# Fitting a nanobody to an archaeal oxidase-like domain

The site poses a mixed chemical problem: its strands and helices set greasy side chains among acidic and basic ones, so a binder must cover nonpolar surface without burying unpaired charge. The target is a pyridoxamine 5'-phosphate oxidase N-terminal domain-containing protein from an unclassified Candidatus Bathyarchaeota archaeon. Every structure and binding effect here is computed, not measured.

Target: MVKMPEELLKMVKEKHIAALATVGPDGVPNVSPKGFTYLDEETLAYVDIYSARTLENIRANPKVAIAIWDSRTVTGFQVKGTASIHGPGDPVYEEIVARYIRAHHPDGRGVPERMFVVTIRAEEVYSLRPADRGKRLA

Starting nanobody: QVQLVESGGGLVQAGGSLRLSCAASGITDIIGVMAWYRQDPGKQRALVARIFLFGNTKYDDSVKGRFTISRDNAKNTVHLQMNSLKPEDTAVYYCNAEALITPDEYWGQGTQVTVSS

Backbone model:
């Protein structure tokens, strides 16, 4: 596990949405936008509601990549890591889902029937700024 | 509206201990990160200790082994146990909180810690 740079953590909170890449048994990549936060300096997380392909891929191959980018500053980061899926009964799920529901469904209406929390433990961090030429930051 | 209220500061002899506390009220989201900063006279605020939602911590090197940060998620409180206090620990200490999802950040009013020789 590696410590993510503070600039990356700040960008996650400011932009929220990042691209998540997964690969399943067929070797075909899947990329989808996810709403991320960080749980600590080594761990990103999002609430998964819609993603049959994403979760299927993670169950088969937990190695993932995340790209977050700010076109205004022409800077961004790639995080490579290992994903874990957290469901009902897991303390990570219980703490995060309650907060997600309060933030997005305050009247209790429209709550998704099937949710998971996906955590990604950071293993490699790269700069996506063109001048850095793929520099590994952690 | 979110308010952070600090307590526990004061005057203490070198080698003594203090426990700072901070309670957050008015929370509509969850506080993901809680921290203590210090401000020396004429200087900018500096991180002393930080604690993440599930208990991971980060400390400034000058306080490692002497200070312990802890939080109670149910009460939205954070504490700083300050042991083996030195005169150089004298500063105004500020509670800081970051929302879990949004970039919102909140600050307390500050509490004075004075460590006399």
């Amino acid at each position: 596990m590696v410590k993510m740079p503070e600039e990356l953590l700040k960008m996650v909170k400011e932009k929220h949405i990042a691209a998540l890449a997964t690969v399943g048994p067929d070797g075909v990549p899947n990329v989808s936008p996810k709403g991320f936060t960080y749980l600590d300096e080594e761990t990103l997380a999002y609430v998964d509601i819609y993603s049959a392909r994403t979760l299927e891929n993670i169950r088969a191959n937990p190695k993932v990549a995340i790209a977050i980018w700010d076109s205004r500053t022409v800077t961004g980061f790639q995080v490579k890591g290992t994903a874990s899926i957290h469901g009902p009964g897991d303390p990570v799920y219980e703490e995060i889902v309650a907060r997600y529901i309060r933030a997005h469904h305050p009247d209790g209406r429209g709550v998704p029937e099937r949710m998971f929390v996906v955590t990604i433990r950071a293993e490699e961090v790269y700069s996506l700024r063109p001048a850095d030429r793929g520099k590994r930051l952690a | 509206q979110v308010q952070l209220v600090e307590s526990g500061g004061g005057l203490v002899q070198a080698g003594g201990s203090l426990r700072l506390s901070c309670a957050a009220s008015g929370i509509t989201d969850i506080i993901g990160v809680m921290a203590w900063y210090r401000q020396d006279p004429g200087k900018q605020r500096a991180l002393v200790a930080r604690i993440f939602l599930f208990g991971n911590t980060k400390y400034d090197d000058s306080v490692k082994g002497r200070f312990t940060i802890s939080r109670d998620n149910a009460k939205n409180t954070v504490h700083l146990q300050m042991n083996s206090l030195k005169p150089e620990d004298t500063a105004v200490y500020y509670c800081n909180a970051e929302a879990l999802i949004t970039p919102d950040e909140y600050w307390g009013q500050g509490t004075q810690v004075t460590v006399s020789s």

Numbering runs sequentially along each chain, not by an antibody scheme. Substitutions are always in the binder, and each candidate is compared with its parent, the best design so far.

## 1. L53->A and F54->I

In CDR2, L53 rests on target E95, and F54 lies against target L39, V92, E95 and I96. Where both substitutions are made, predicted affinity drops sharply. No reliable pose emerges. Shrinking neighboring side chains may strip too much nonpolar contact, but their effects cannot be separated.

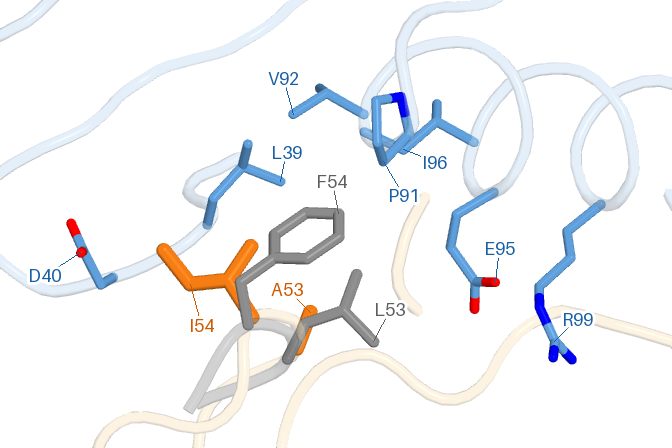
F54->I and L53->A near target L39, V92, E95 and I96, with old side chains gray, new ones orange and target residues blue. In every panel, a dashed line is a polar contact in that particular model; the description keeps to bonds found in a majority of the models.

## 2. F52->L, F54->L and P103->G

F52 in CDR2 spans target Y38 through E41, F54 covers the patch around target V92, and P103 in CDR3 grazes target K13 and E14. When the trio is modeled, the complex is strongly destabilized. The binder has no convincing placement. Losing both rings or loosening CDR3 could be responsible.

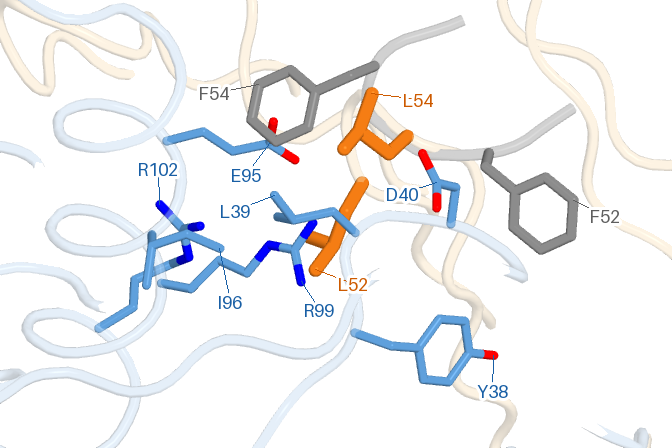
F52->L and F54->L beside target Y38, L39, D40, E95 and I96.

## 3. T102->V

T102 in CDR3 only brushes target K13. Following this substitution, the target is expected to be bound far more weakly than by the parent. The pose becomes uncertain. Valine swaps a hydroxyl for a methyl at similar size, but so faint a contact does not explain so large a loss.

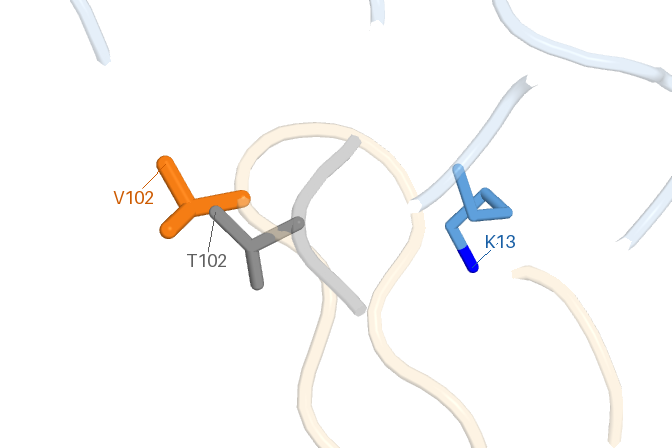
T102->V near target K13, laid onto the parent's pose.

## 4. K58->H and L100->W

K58 in CDR2 forms salt bridges with target E6 and E41. L100 in CDR3 lies against target T37 and hydrogen-bonds to it through the backbone. With both replaced, predicted affinity falls steeply, leaving no trustworthy pose. Histidine is shorter and mostly neutral, and tryptophan may crowd the strand; either could account for it.

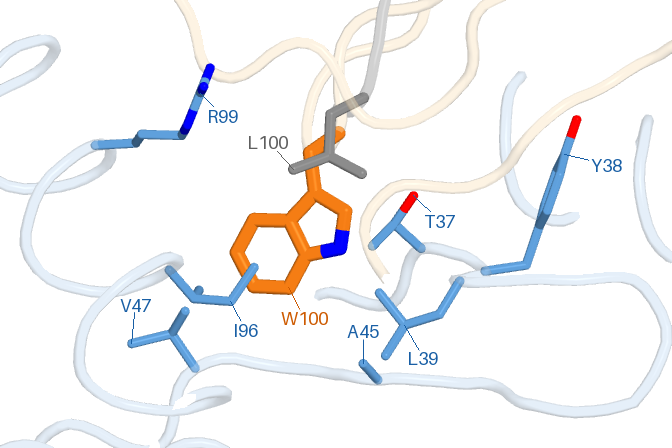
L100->W among target T37, L39, V47 and I96.

## 5. R50->N and F54->G

R50 in CDR2 pairs with target E6, while F54 covers target L39, V92, E95 and I96. When the pair is modeled, the complex is much less stable, and its geometry is unresolved. Removing a charge and an entire nonpolar side chain together plausibly costs too much.

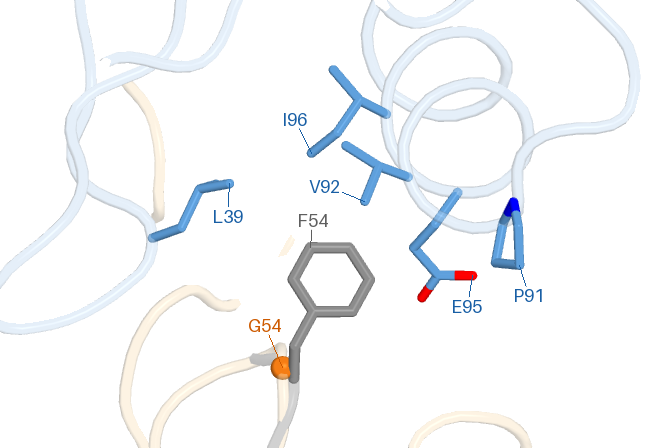
F54->G near target L39, V92, E95 and I96, laid onto the parent's pose.

## 6. V33->P, K58->W and L100->F

V33 in CDR1 skims target Y38, K58 pairs with target E6 and E41, and L100 sits on target T37. Following these substitutions, binding is predicted to be weaker than the parent's. No dependable pose is found. As in candidate 4, position 58 loses its charge while position 100 turns aromatic, and proline adds a backbone constraint, so the cause stays open.

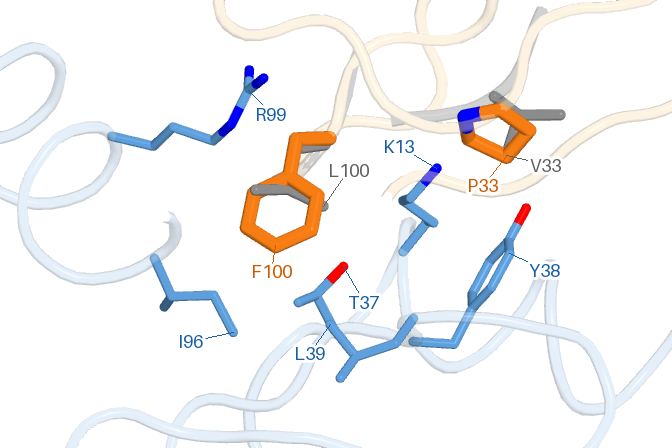
L100->F and V33->P near target T37, Y38 and L39.

## 7. F54->L and K58->R

The parent's F54 touches target L39, V92, E95 and I96, and its K58 bridges to target E6 and E41. Where both substitutions are made, predicted affinity climbs.

L54 keeps target V92 and E95, R58 keeps the E41 salt bridge, and binder F52 loses touch with target Y38. These reduced contacts do not explain the gain. Still, position 54 evidently needs no ring, so F54->L alone is unlikely to explain candidate 2. This candidate becomes the parent.

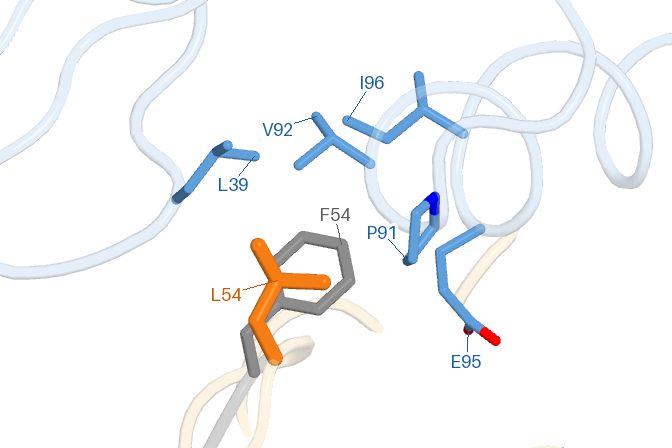
F54->L beside target L39, V92, E95 and I96.

## 8. F52->I

F52 now lies along target L39, D40 and E41. When isoleucine is modeled here, the complex is severely destabilized, with no credible pose. This single substitution suggests that the flat ring covers that stretch in a way a smaller, branched side chain cannot.

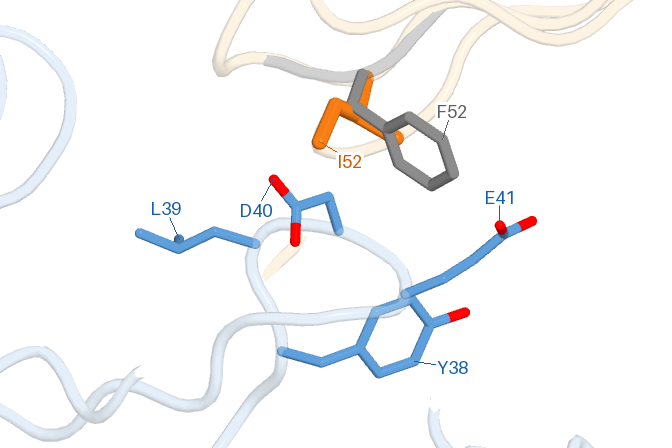
F52->I along target Y38, L39, D40 and E41, laid onto the parent's pose.

## 9. F52->I and L53->I

F52 contacts target L39 through E41, and L53 contacts target E95. Following both substitutions, the target is expected to be bound far less well. The placement is again uncertain. F52->I alone does comparable damage, so little can be learned about L53->I.

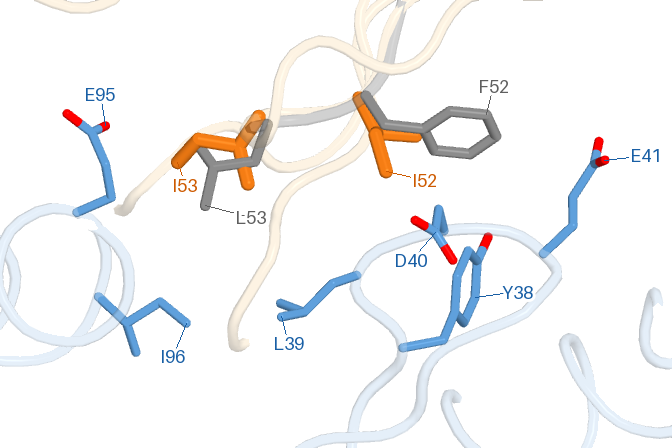
F52->I and L53->I near target Y38 through E41 and E95, laid onto the parent's pose.

## 10. I101->F

I101 in CDR3 makes only glancing contact with target K13, H16 and T37. Where phenylalanine takes its place, predicted affinity rises. F101 packs against target T37 and I96, probably because the longer side chain reaches nonpolar surface between strand and helix. The substitution is carried forward.

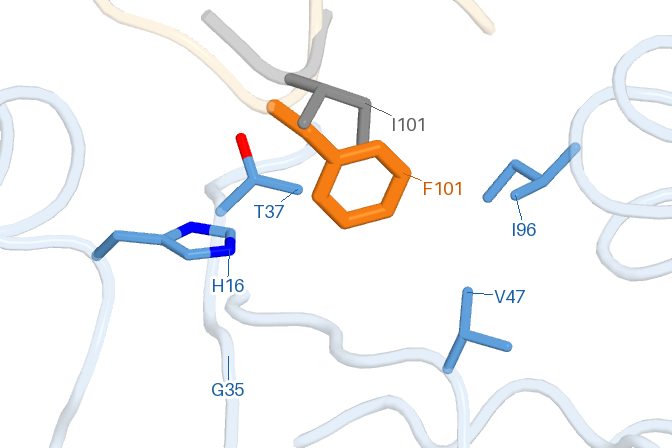
I101->F among target H16, T37, V47 and I96.

## 11. T28->Y and E98->Q

T28 in CDR1 has no persistent target contact. E98 in CDR3 forms a salt bridge with target K13 and a hydrogen bond with target Y38. When the pair is modeled, the stability of the complex is essentially unaffected.

Q98 keeps the hydrogen bond but loses the salt bridge, and Y28 just grazes target R99. The ion pair may be dispensable, or the effects may cancel. The parent stays.

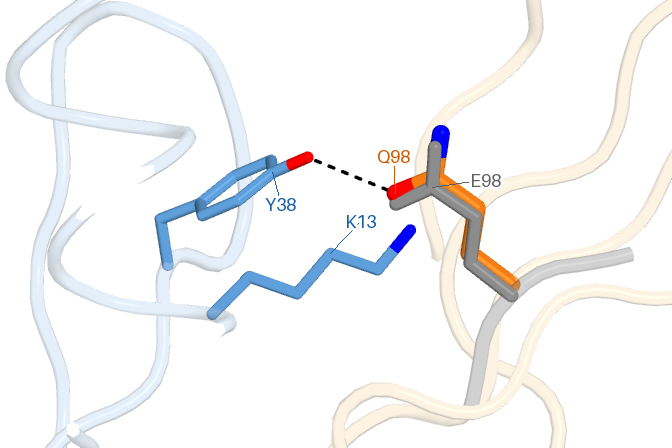
E98->Q near target K13 and Y38.

## 12. L54->Y

In the current parent, L54 rests on target E95. Following the change to tyrosine, the target is predicted to be bound less well.

Y54 still touches E95, but binder framework residue N73 loses its hydrogen bond and packing there. Binder E98 trades its salt bridge with target K13 for simple packing, while binder D104 gains a backbone hydrogen bond to K13. The larger, hydroxyl-bearing ring may nudge the whole binder out of position. L54 is retained.

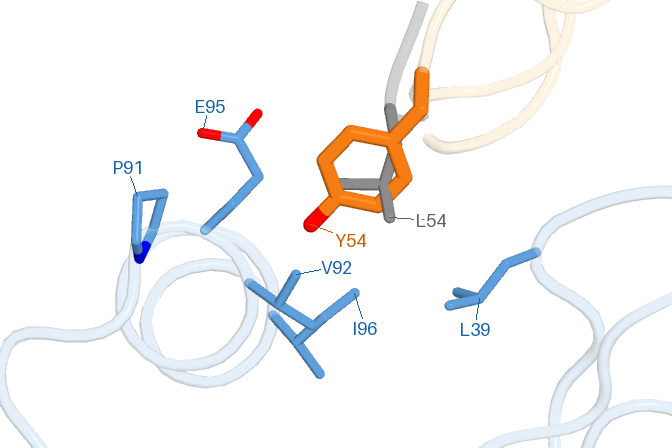
L54->Y beside target V92, E95 and I96.

## 13. F101->W and T102->G

F101 lies against target T37 and I96, and T102 now makes a backbone hydrogen bond with target K13. Where both are substituted, predicted affinity increases.

W101 keeps those contacts and adds target V47 and Y100. G102 preserves the backbone bond, and binder D29 gains one to target R99. The indole may fill the hollow more completely, and glycine may ease the loop's fit, though neither is tested alone. Candidate 3's loss therefore seems unlikely to reflect just the missing hydroxyl, which glycine also lacks. Both substitutions are kept.

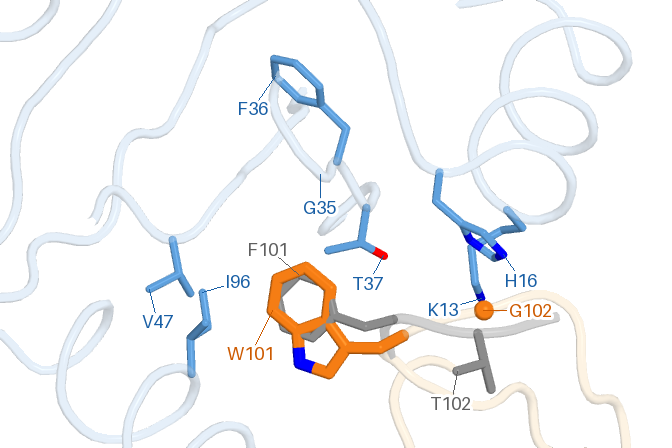
F101->W and T102->G near target K13, T37, V47 and I96.

## 14. F52->I and R58->Y

F52 spans target Y38 through E41, and R58 packs and pairs with target E41. When both substitutions are modeled, the complex is greatly destabilized and has no reliable pose. Losing the ring at 52 could suffice, as in candidate 8, so the cost of losing the charge is unknown.

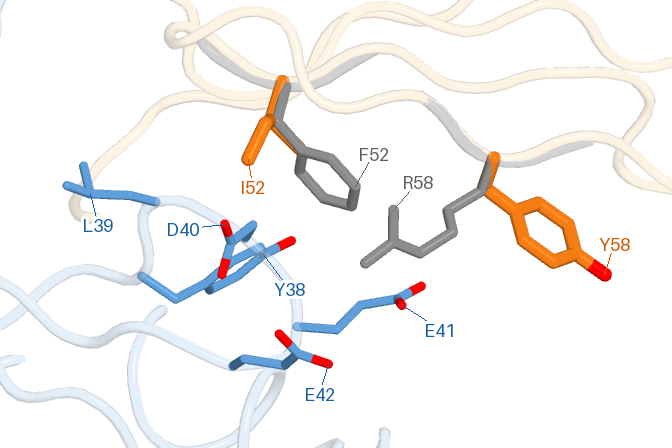
F52->I and R58->Y near target Y38 through E42, laid onto the parent's pose.

## 15. T28->Q, N56->K and P103->A

T28 makes no lasting contact, N56 in CDR2 hydrogen-bonds to target D40, and P103 lightly touches target K13 and E14. Following these substitutions, the target is expected to be bound better than by the parent.

K56 forms salt bridges with target D40 and E42, a natural match for this acidic turn. Q28 makes a backbone hydrogen bond with target R102, and A103 packs on target K13. Elsewhere, binder I27 meets target R102, and binder L100 gains a backbone bond to K13. Binder D29 gives up its links to target R99 and R102, including a salt bridge, and settles on target A98. No substitution can be credited alone, and all are kept.

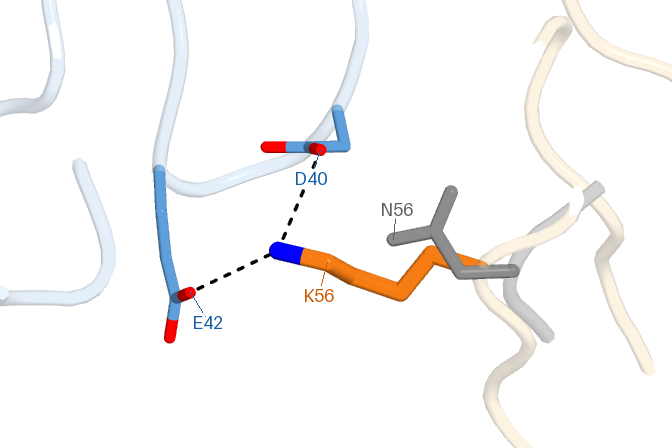
N56->K beside target D40 and E42.

## What the target wants

Candidate 15 is the best design overall, with a confidently modeled interface and predicted binding far better than at the start. It carries T28->Q, F54->L, N56->K, K58->R, I101->W, T102->G and P103->A.

Final nanobody: QVQLVESGGGLVQAGGSLRLSCAASGIQDIIGVMAWYRQDPGKQRALVARIFLLGKTRYDDSVKGRFTISRDNAKNTVHLQMNSLKPEDTAVYYCNAEALWGADEYWGQGTQVTVSS

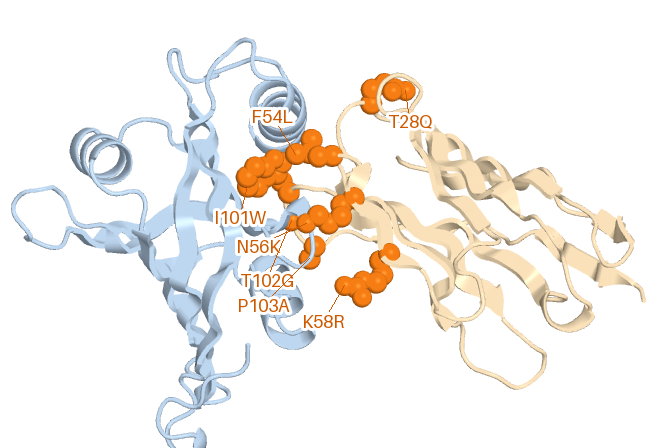
The final complex, with the target pale blue, the binder pale orange and side chains that differ from the start as orange spheres.

The predictions favor aromatic anchors at binder positions 52 and 101. F52 lies along target Y38 through E41, while W101 sits among target T37, Y46, V47, I96 and Y100 and hydrogen-bonds to the I96 backbone. Leucines at binder 53, 54 and 100 cover the helix around target E95 and the strand at target T37.

They also favor positive side chains at binder 50, 56 and 58, facing target D40, E41 and E42, although this evidence comes from combined substitutions. Binder R58 and R71 remain close to like charges, target K3 and R99 respectively. CDR3 holds target K13 largely through backbone hydrogen bonds, with small residues at binder 102 and 103 suiting the final loop.

The clearest things to avoid are isoleucine at 52, tyrosine at 54 and valine at 102, each predicted to weaken binding on its own. Aromatics at 58 or 100 appear only in unfavorable combinations, so they warrant caution rather than exclusion.